User: The target is a DUF4160 domain-containing protein from a Chloroflexota bacterium.

Target sequence: MPVVLRTRGYVFRFRAIDRSEPPHVHVNGNGGSAKVWLRPVRVAQQRGYSGRRIEEIRRIVQAHSADFEAAWFSFFAR

Starting nanobody, numbered sequentially: EVQLLESGGGLVQAGDSLRLSCAASGRTDRLLTMGWFRQAPGKEREFVAAIVWLTGSTYYADSVKGRFTISRDNAKNTVYLQMNSLKPEDTAIYYCAATEEIVDPDEISAKSFDYWGQGTQVTVSS

Computed backbone of the complex, before any changes:
């Protein structure tokens, strides 16, 4: 499963099993985990994060959303 | 493996322009970001510019903003660094770098990149 971004103690990745779902990214690190949709950017699920960390995660994903989407479709086009 | 081949370095005078090229070969289908770093004598390797391969998003170090332009040619798997208004302080070995990840412009460092070229010397005389 490819890592797509590492920053601020978070790791953002895709999972191959998710090929049939709408574009999203999985987040781990800093004591928690989350699933974040890309169209539009919205936190779907999370565990272990404070509200402040969730908002930080959302802002990071929003800032890179075009890049994440392009990488998603490139990864699953293989 | 990914191989990066830089070209275009040389000796120029202050105020001149120079264009660097970096061709990527090998397993390039997973690369997401390419960029340039430089290292002057006695200093640590510093970020210069990066481009996200799929979207064309670009990032620049403050010291080169407005003077340097990074670009890509997807058909040739090549990135370029157009360096205008060169100054003696731009003298360095310039390294091409690549990674299979997107990079956060607020945390870009040499650690963000997995693949490196051998470097090309740029010398700017006053």
């Amino acid at each position: 499963m490819p890592v797509v971004l590492r920053t601020r103690g978070y790791v953002f990745r895709f999972r191959a099993i998710d090929r049939s779902e709408p574009p999203h990214v999985h987040v781990n690190g800093n004591g928690g985990s989350a699933k974040v949709w890309l169209r539009p950017v919205r936190v779907a699920q999370q565990r272990g994060y404070s509200g402040r960390r969730i908002e930080e995660i959302r802002r990071i994903v929003q800032a890179h959303s075009a890049d994440f989407e392009a990488a998603w479709f490139s990864f699953f086009a293989r | 493996e990914v191989q990066l081949l830089e070209s275009g370095g040389g000796l120029v005078q202050a105020g001149d322009s120079l264009r660097l090229s970096c061709a990527a070969s090998g397993r390039t289908d997973r690369l997401l970001t390419m960029g340039w770093f430089r290292q002057a004598p006695g200093k640590e390797r510093e970020f210069v510019a990066a481009i996200v391969w799929l979207t064309g998003s670009t990032y620049y170090a403050d010291s080169v903003k407005g003077r340097f332009t990074i670009s890509r040619d997807n058909a040739k798997n090549t990135v370029y660094l157009q360096m205008n208004s060169l100054k003696p302080e731009d003298t360095a070995i310039y390294y091409c770098a690549a990674t299979e990840e997107i990079v956060d412009p607020d945390e870009i460092s040499a650690k963000s990149f997995d693949y490196w070229g051998q470097g090309t010397q740029v010398t700017v005389s006053s």

Model: Every structure and binding outcome here is computed rather than measured.

User: With D104H in the nanobody, is binding tightened or loosened?

Model: Loosened, by the look of the prediction. Asp104 in CDR3 hydrogen-bonds to the target's Thr7 and forms a salt bridge with its Arg8. Histidine still touches Thr7 but trades both bonds for a hydrogen bond to the target's His64. The binder's Ile102 also loses its packing against target Val4, so the ring may unsettle the loop.

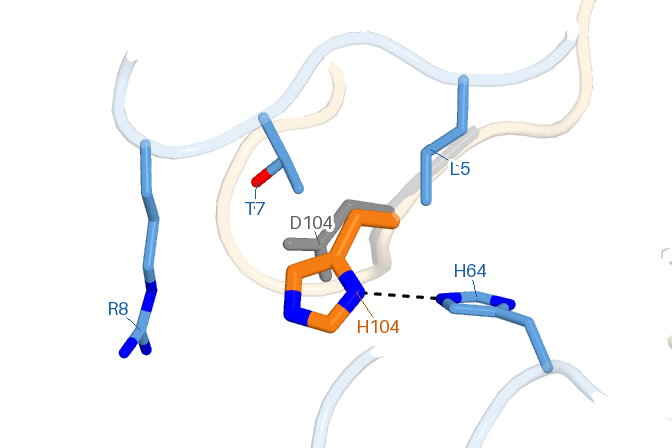
D104H beside target Leu5, Thr7, Arg8 and His64, with the old side chain gray, the new one orange and target residues blue. Only one of the repeated predictions is pictured each time, with dashes for its possible hydrogen bonds; the text counts only contacts that most of the models share.

User: Is Y59P a favourable change?

Model: No, it is predicted to be strongly unfavourable. Tyr59 in CDR2 only grazes the target's His64 and Asp67, yet with proline the binder's Ser57 loses its hydrogen bond to target Asp67, and Asp104 its salt bridge. Proline probably distorts the supporting backbone.

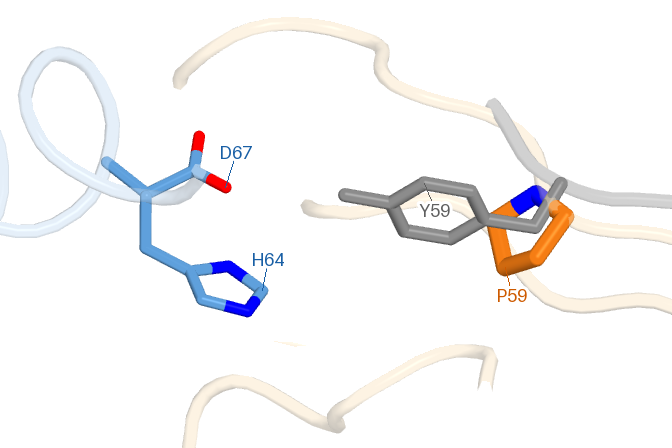
Y59P with target His64 and Asp67.

User: Would you expect T55L to loosen the binder's hold?

Model: Yes, the modelled hold loosens. Thr55 in CDR2 hydrogen-bonds to Asp67 on the target's helix. Leucine, lacking a hydroxyl, rests against target Ala66 and Ala70 instead. The binder's Leu54 gains contact with target Ala71, but Ile102 slips from Val4 and His64. The new nonpolar contacts apparently cannot repay these losses.

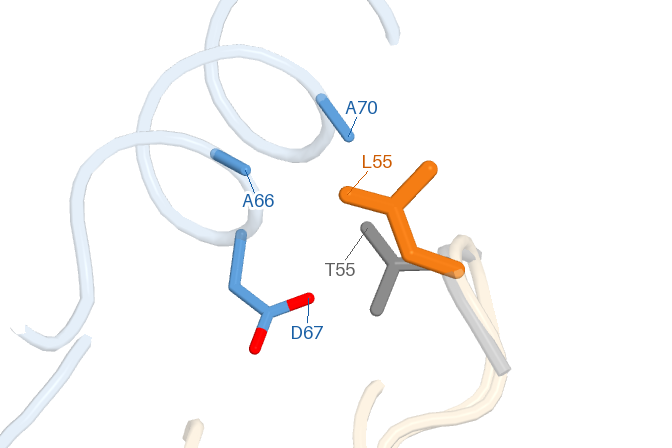
T55L with target Ala66, Asp67 and Ala70.

User: Does S57G tighten or loosen binding?

Model: Seemingly neither, in the prediction. Glycine removes the hydrogen bond from this CDR2 serine to the target's Asp67, which suggests that bond contributes little. The starting design remains the template.

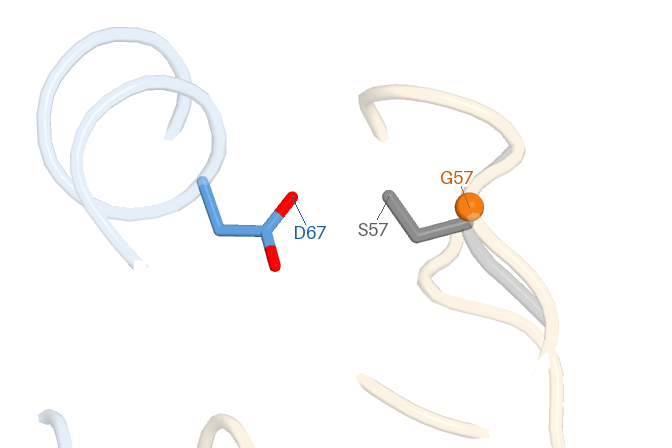
S57G with target Asp67.

User: Is S57D favourable?

Model: No, it is computed to be unfavourable. A negative charge replaces the hydrogen bond beside the target's Asp67, and the binder's Ile102 loses contact with target His64. Since glycine is tolerated, repulsion is the likely cause.

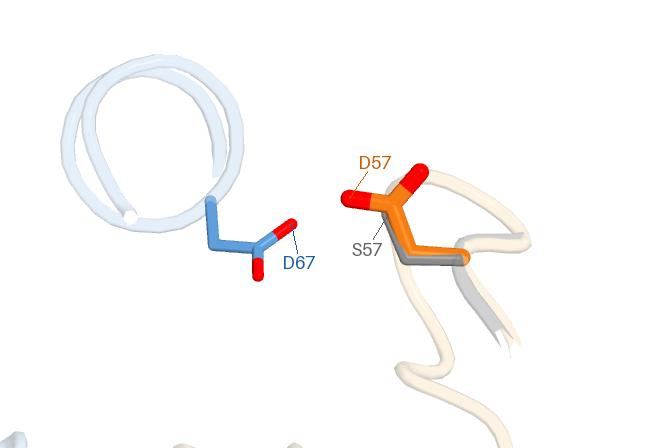
S57D with target Asp67.

User: Would you expect I102T to weaken the hold?

Model: Yes, the predicted hold is far weaker. Ile102 in CDR3 makes a backbone-to-backbone hydrogen bond with the target's strand at Val4 and nestles against Val4, His64, Asp67 and Phe68. Threonine is smaller and more polar, probably a poor match for this largely hydrophobic site. The variant cannot be placed reliably on the target, so its contacts are unknown.

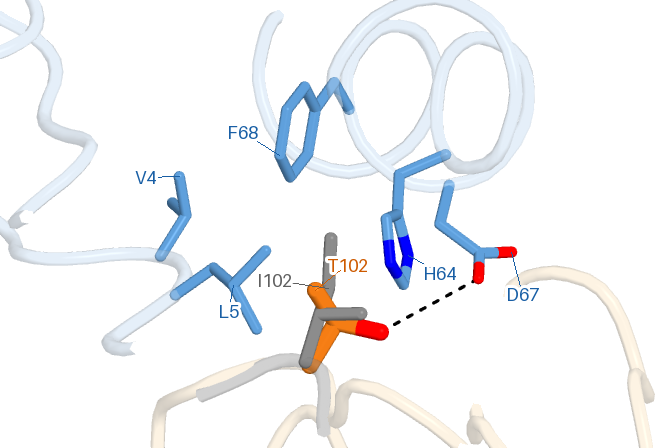
I102T with target Val4, Leu5, His64, Asp67 and Phe68.

User: With S57R, is binding tightened or loosened?

Model: Tightened, the prediction suggests. Arginine replaces serine's hydrogen bond with a salt bridge to the target's Asp67, and the binder's Asp29 gains one with target Arg78. Given the glycine and aspartate variants, complementary charge is a plausible explanation. This variant becomes the template.

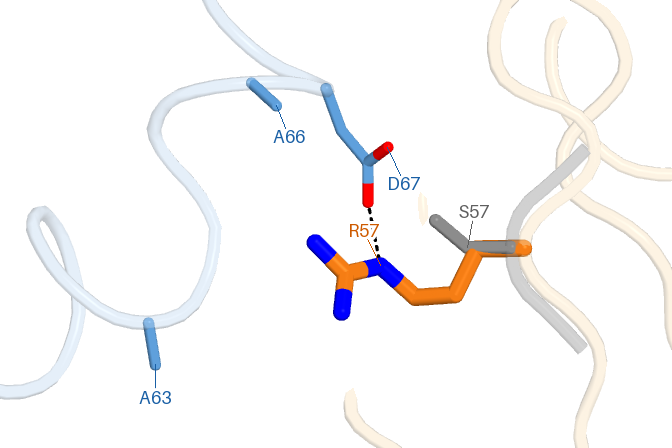
S57R with target Ala63, Ala66 and Asp67.

User: Is R57P a favourable mutation?

Model: No, it is modelled as highly unfavourable. The salt bridge dwindles to a faint touch on the target's Asp67, and the binder's Arg30 no longer lies against target Arg78. Glycine lacks the bridge too, so proline's rigid backbone probably adds to the damage.

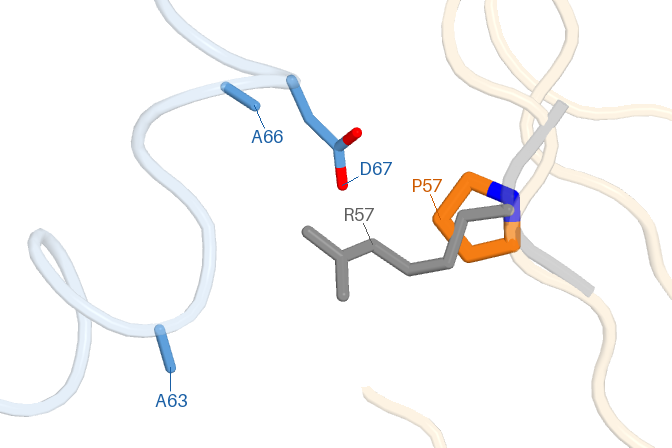
R57P with target Ala63, Ala66 and Asp67.

User: Would you expect I102L to loosen the hold?

Model: No, it is predicted to tighten it. In this template, Ile102 sits against the target's Asp67 and Phe68. Leucine keeps those contacts and the backbone hydrogen bond, while also fitting against target Val4 and Leu5. Branching one carbon farther out seems to fill the site better. The template now carries S57R/I102L.

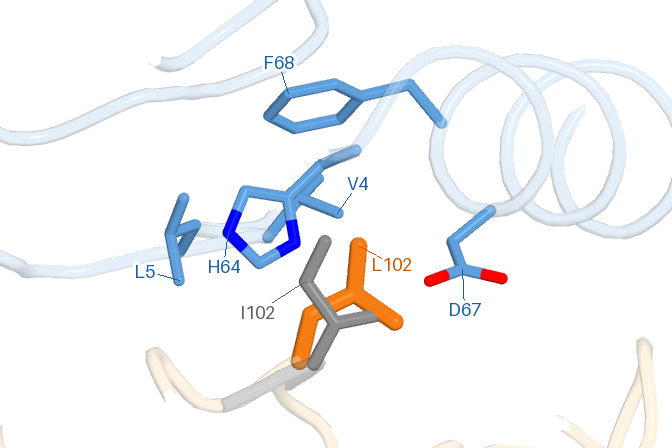
I102L with target Val4, Leu5, His64, Asp67 and Phe68.

User: Does L102Y tighten or loosen binding?

Model: It loosens predicted binding. Tyrosine keeps the backbone bond, reaches the target's Ala71 and hydrogen-bonds to the backbone of Asp67, but gives up Leu5. Elsewhere, the binder's Leu32 meets target Val4, while Glu107 loses its packing against target Thr7. The larger ring may shift CDR3 out of its best fit.

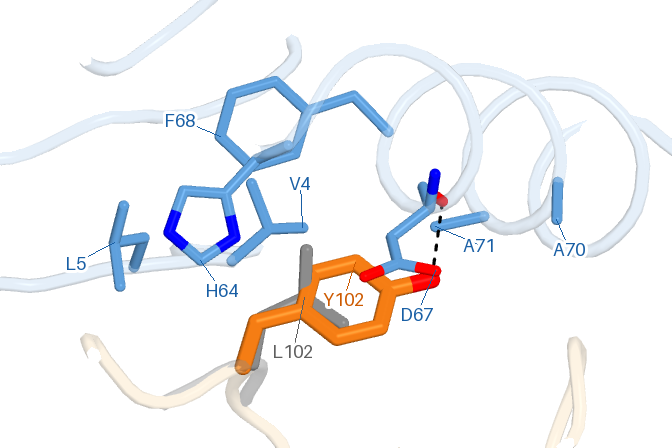
L102Y with target Val4, Leu5, His64, Asp67, Phe68, Ala70 and Ala71.

User: Is D104A favourable?

Model: It is computed to be neutral, and the template stays. Here Asp104 hydrogen-bonds to the target's Thr7 but no longer pairs with Arg8. Alanine merely brushes target Leu5, Thr7 and His64, and the binder's Glu107 loses its packing against Arg8. The carboxylate appears dispensable.

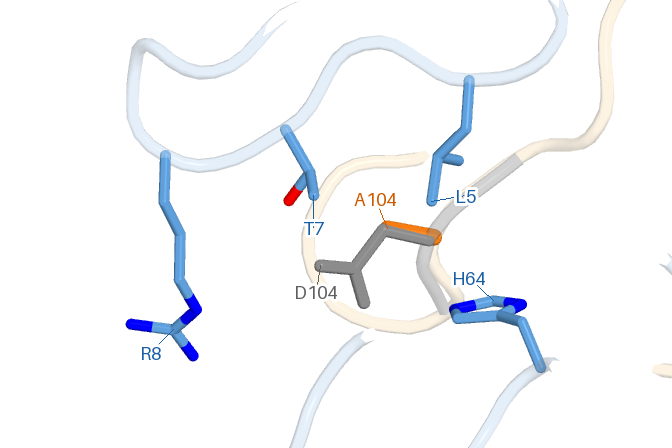
D104A with target Leu5, Thr7, Arg8 and His64.

User: Would you expect T99H to loosen the hold?

Model: No, the predicted hold is about the same. Neither threonine nor histidine at this CDR3 position makes lasting contact with the target. The mutation is not carried forward.

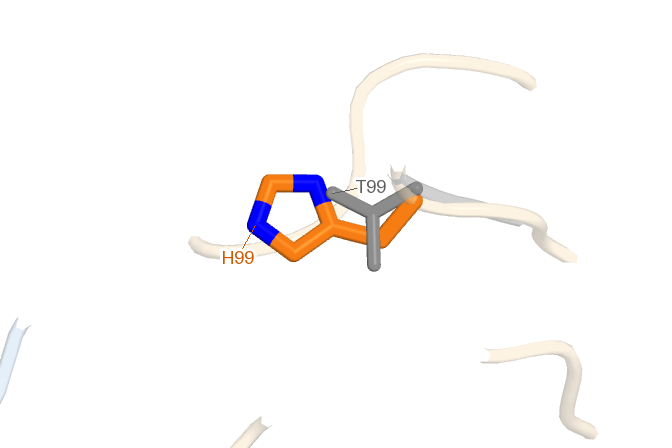
T99H, with no target residue near enough to be drawn.

User: With D104G, is binding tightened or loosened?

Model: Loosened, going by the model. Glycine gives up the contacts with the target's Thr7, and its backbone hydrogen-bonds to target His64. The binder's Glu107 again loses its packing against Arg8, but that also happens with the tolerated alanine. Extra loop flexibility is a likelier cause.

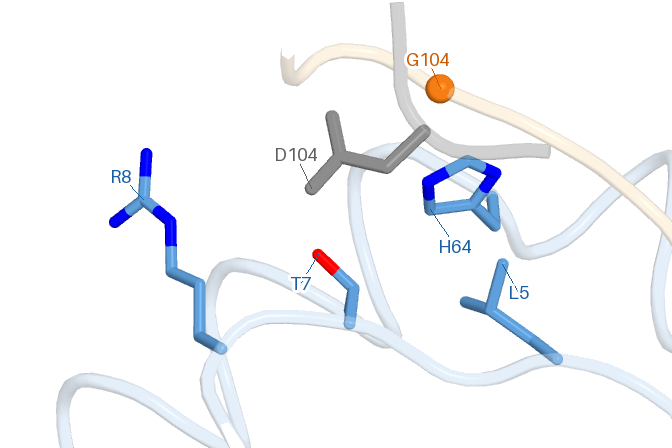
D104G with target Leu5, Thr7, Arg8 and His64.

User: Is Y59G a favourable change?

Model: No, the prediction is unfavourable. Only light contacts with the target's His64 and Asp67 disappear, which hardly explains it. Since proline also fares poorly, tyrosine may help support CDR2.

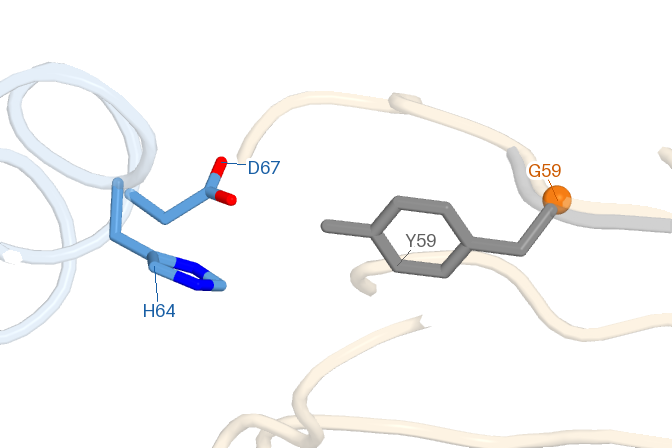
Y59G with target His64 and Asp67.

User: Would you expect E101D to loosen the hold?

Model: Yes, the computed hold loosens sharply. Glu101 in CDR3 lies along the target's Val3, Val4 and Arg6, forming a salt bridge with Arg6. Aspartate, one carbon shorter, keeps the bridge and Val4 but loses the packing against Val3 and Arg6. Charge alone seems insufficient.

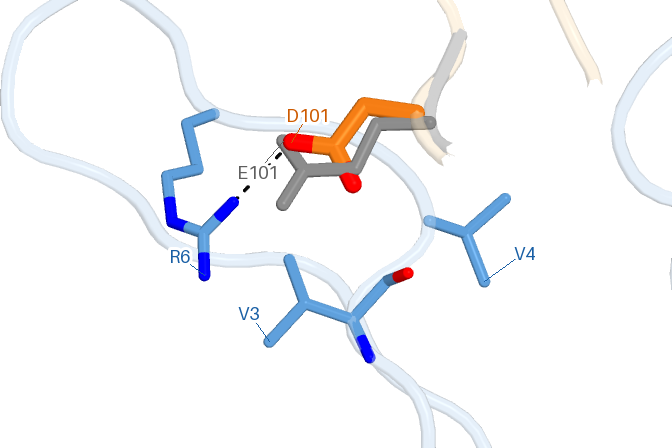
E101D with target Val3, Val4 and Arg6.

User: Does E101W tighten or loosen binding?

Model: It greatly loosens predicted binding. Tryptophan covers the target's Val3 and Arg6 but loses Val4 and the salt bridge. Taken with aspartate, this suggests the position needs both glutamate's reach and its charge.

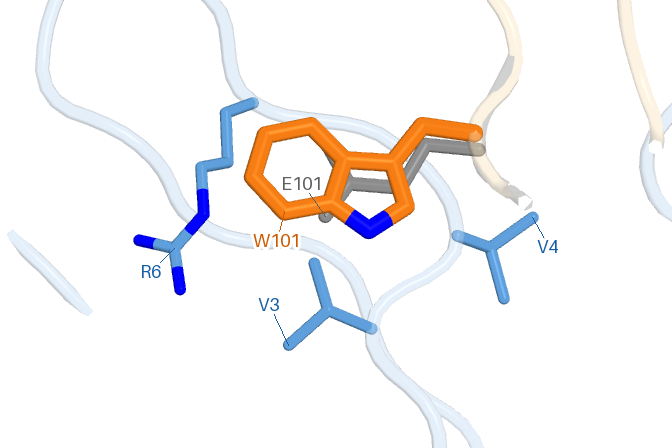
E101W with target Val3, Val4 and Arg6.

User: Which design comes out best overall?

Model: The S57R/I102L variant, which is predicted to bind far better than the starting design, with a confidently modelled interface.

Final sequence: EVQLLESGGGLVQAGDSLRLSCAASGRTDRLLTMGWFRQAPGKEREFVAAIVWLTGRTYYADSVKGRFTISRDNAKNTVYLQMNSLKPEDTAIYYCAATEELVDPDEISAKSFDYWGQGTQVTVSS

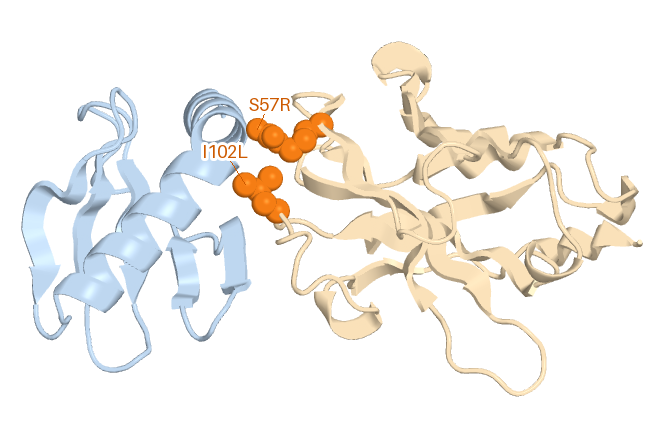
The final complex, with the target pale blue, the binder pale orange and the side chains that differ from the start as orange spheres.

User: What does this target want from a binder?

Model: The predictions favour a grip on two features. At the target's strand, CDR3 does best with Glu101 lying along Val3, Val4 and Arg6, and with Leu102 bonding to Val4's backbone while filling the site beside Leu5 and Phe68. At the target's helix, Asp67 is best met by a positive Arg57 and the hydroxyl of Thr55.

The binder's Leu32 and Leu54 also cover the helix's alanines, and its Asp106 and Glu107 engage the target around Thr7 and Arg8, though no variant tests these positions. Position 99 tolerates histidine, and 104 accepts aspartate or alanine but does worse with histidine or glycine.

The predictions argue against a negative charge at 57, proline at 57 or 59, removing Tyr59, leucine at 55, a shorter or bulky uncharged residue at 101, and a small polar or large aromatic side chain at 102.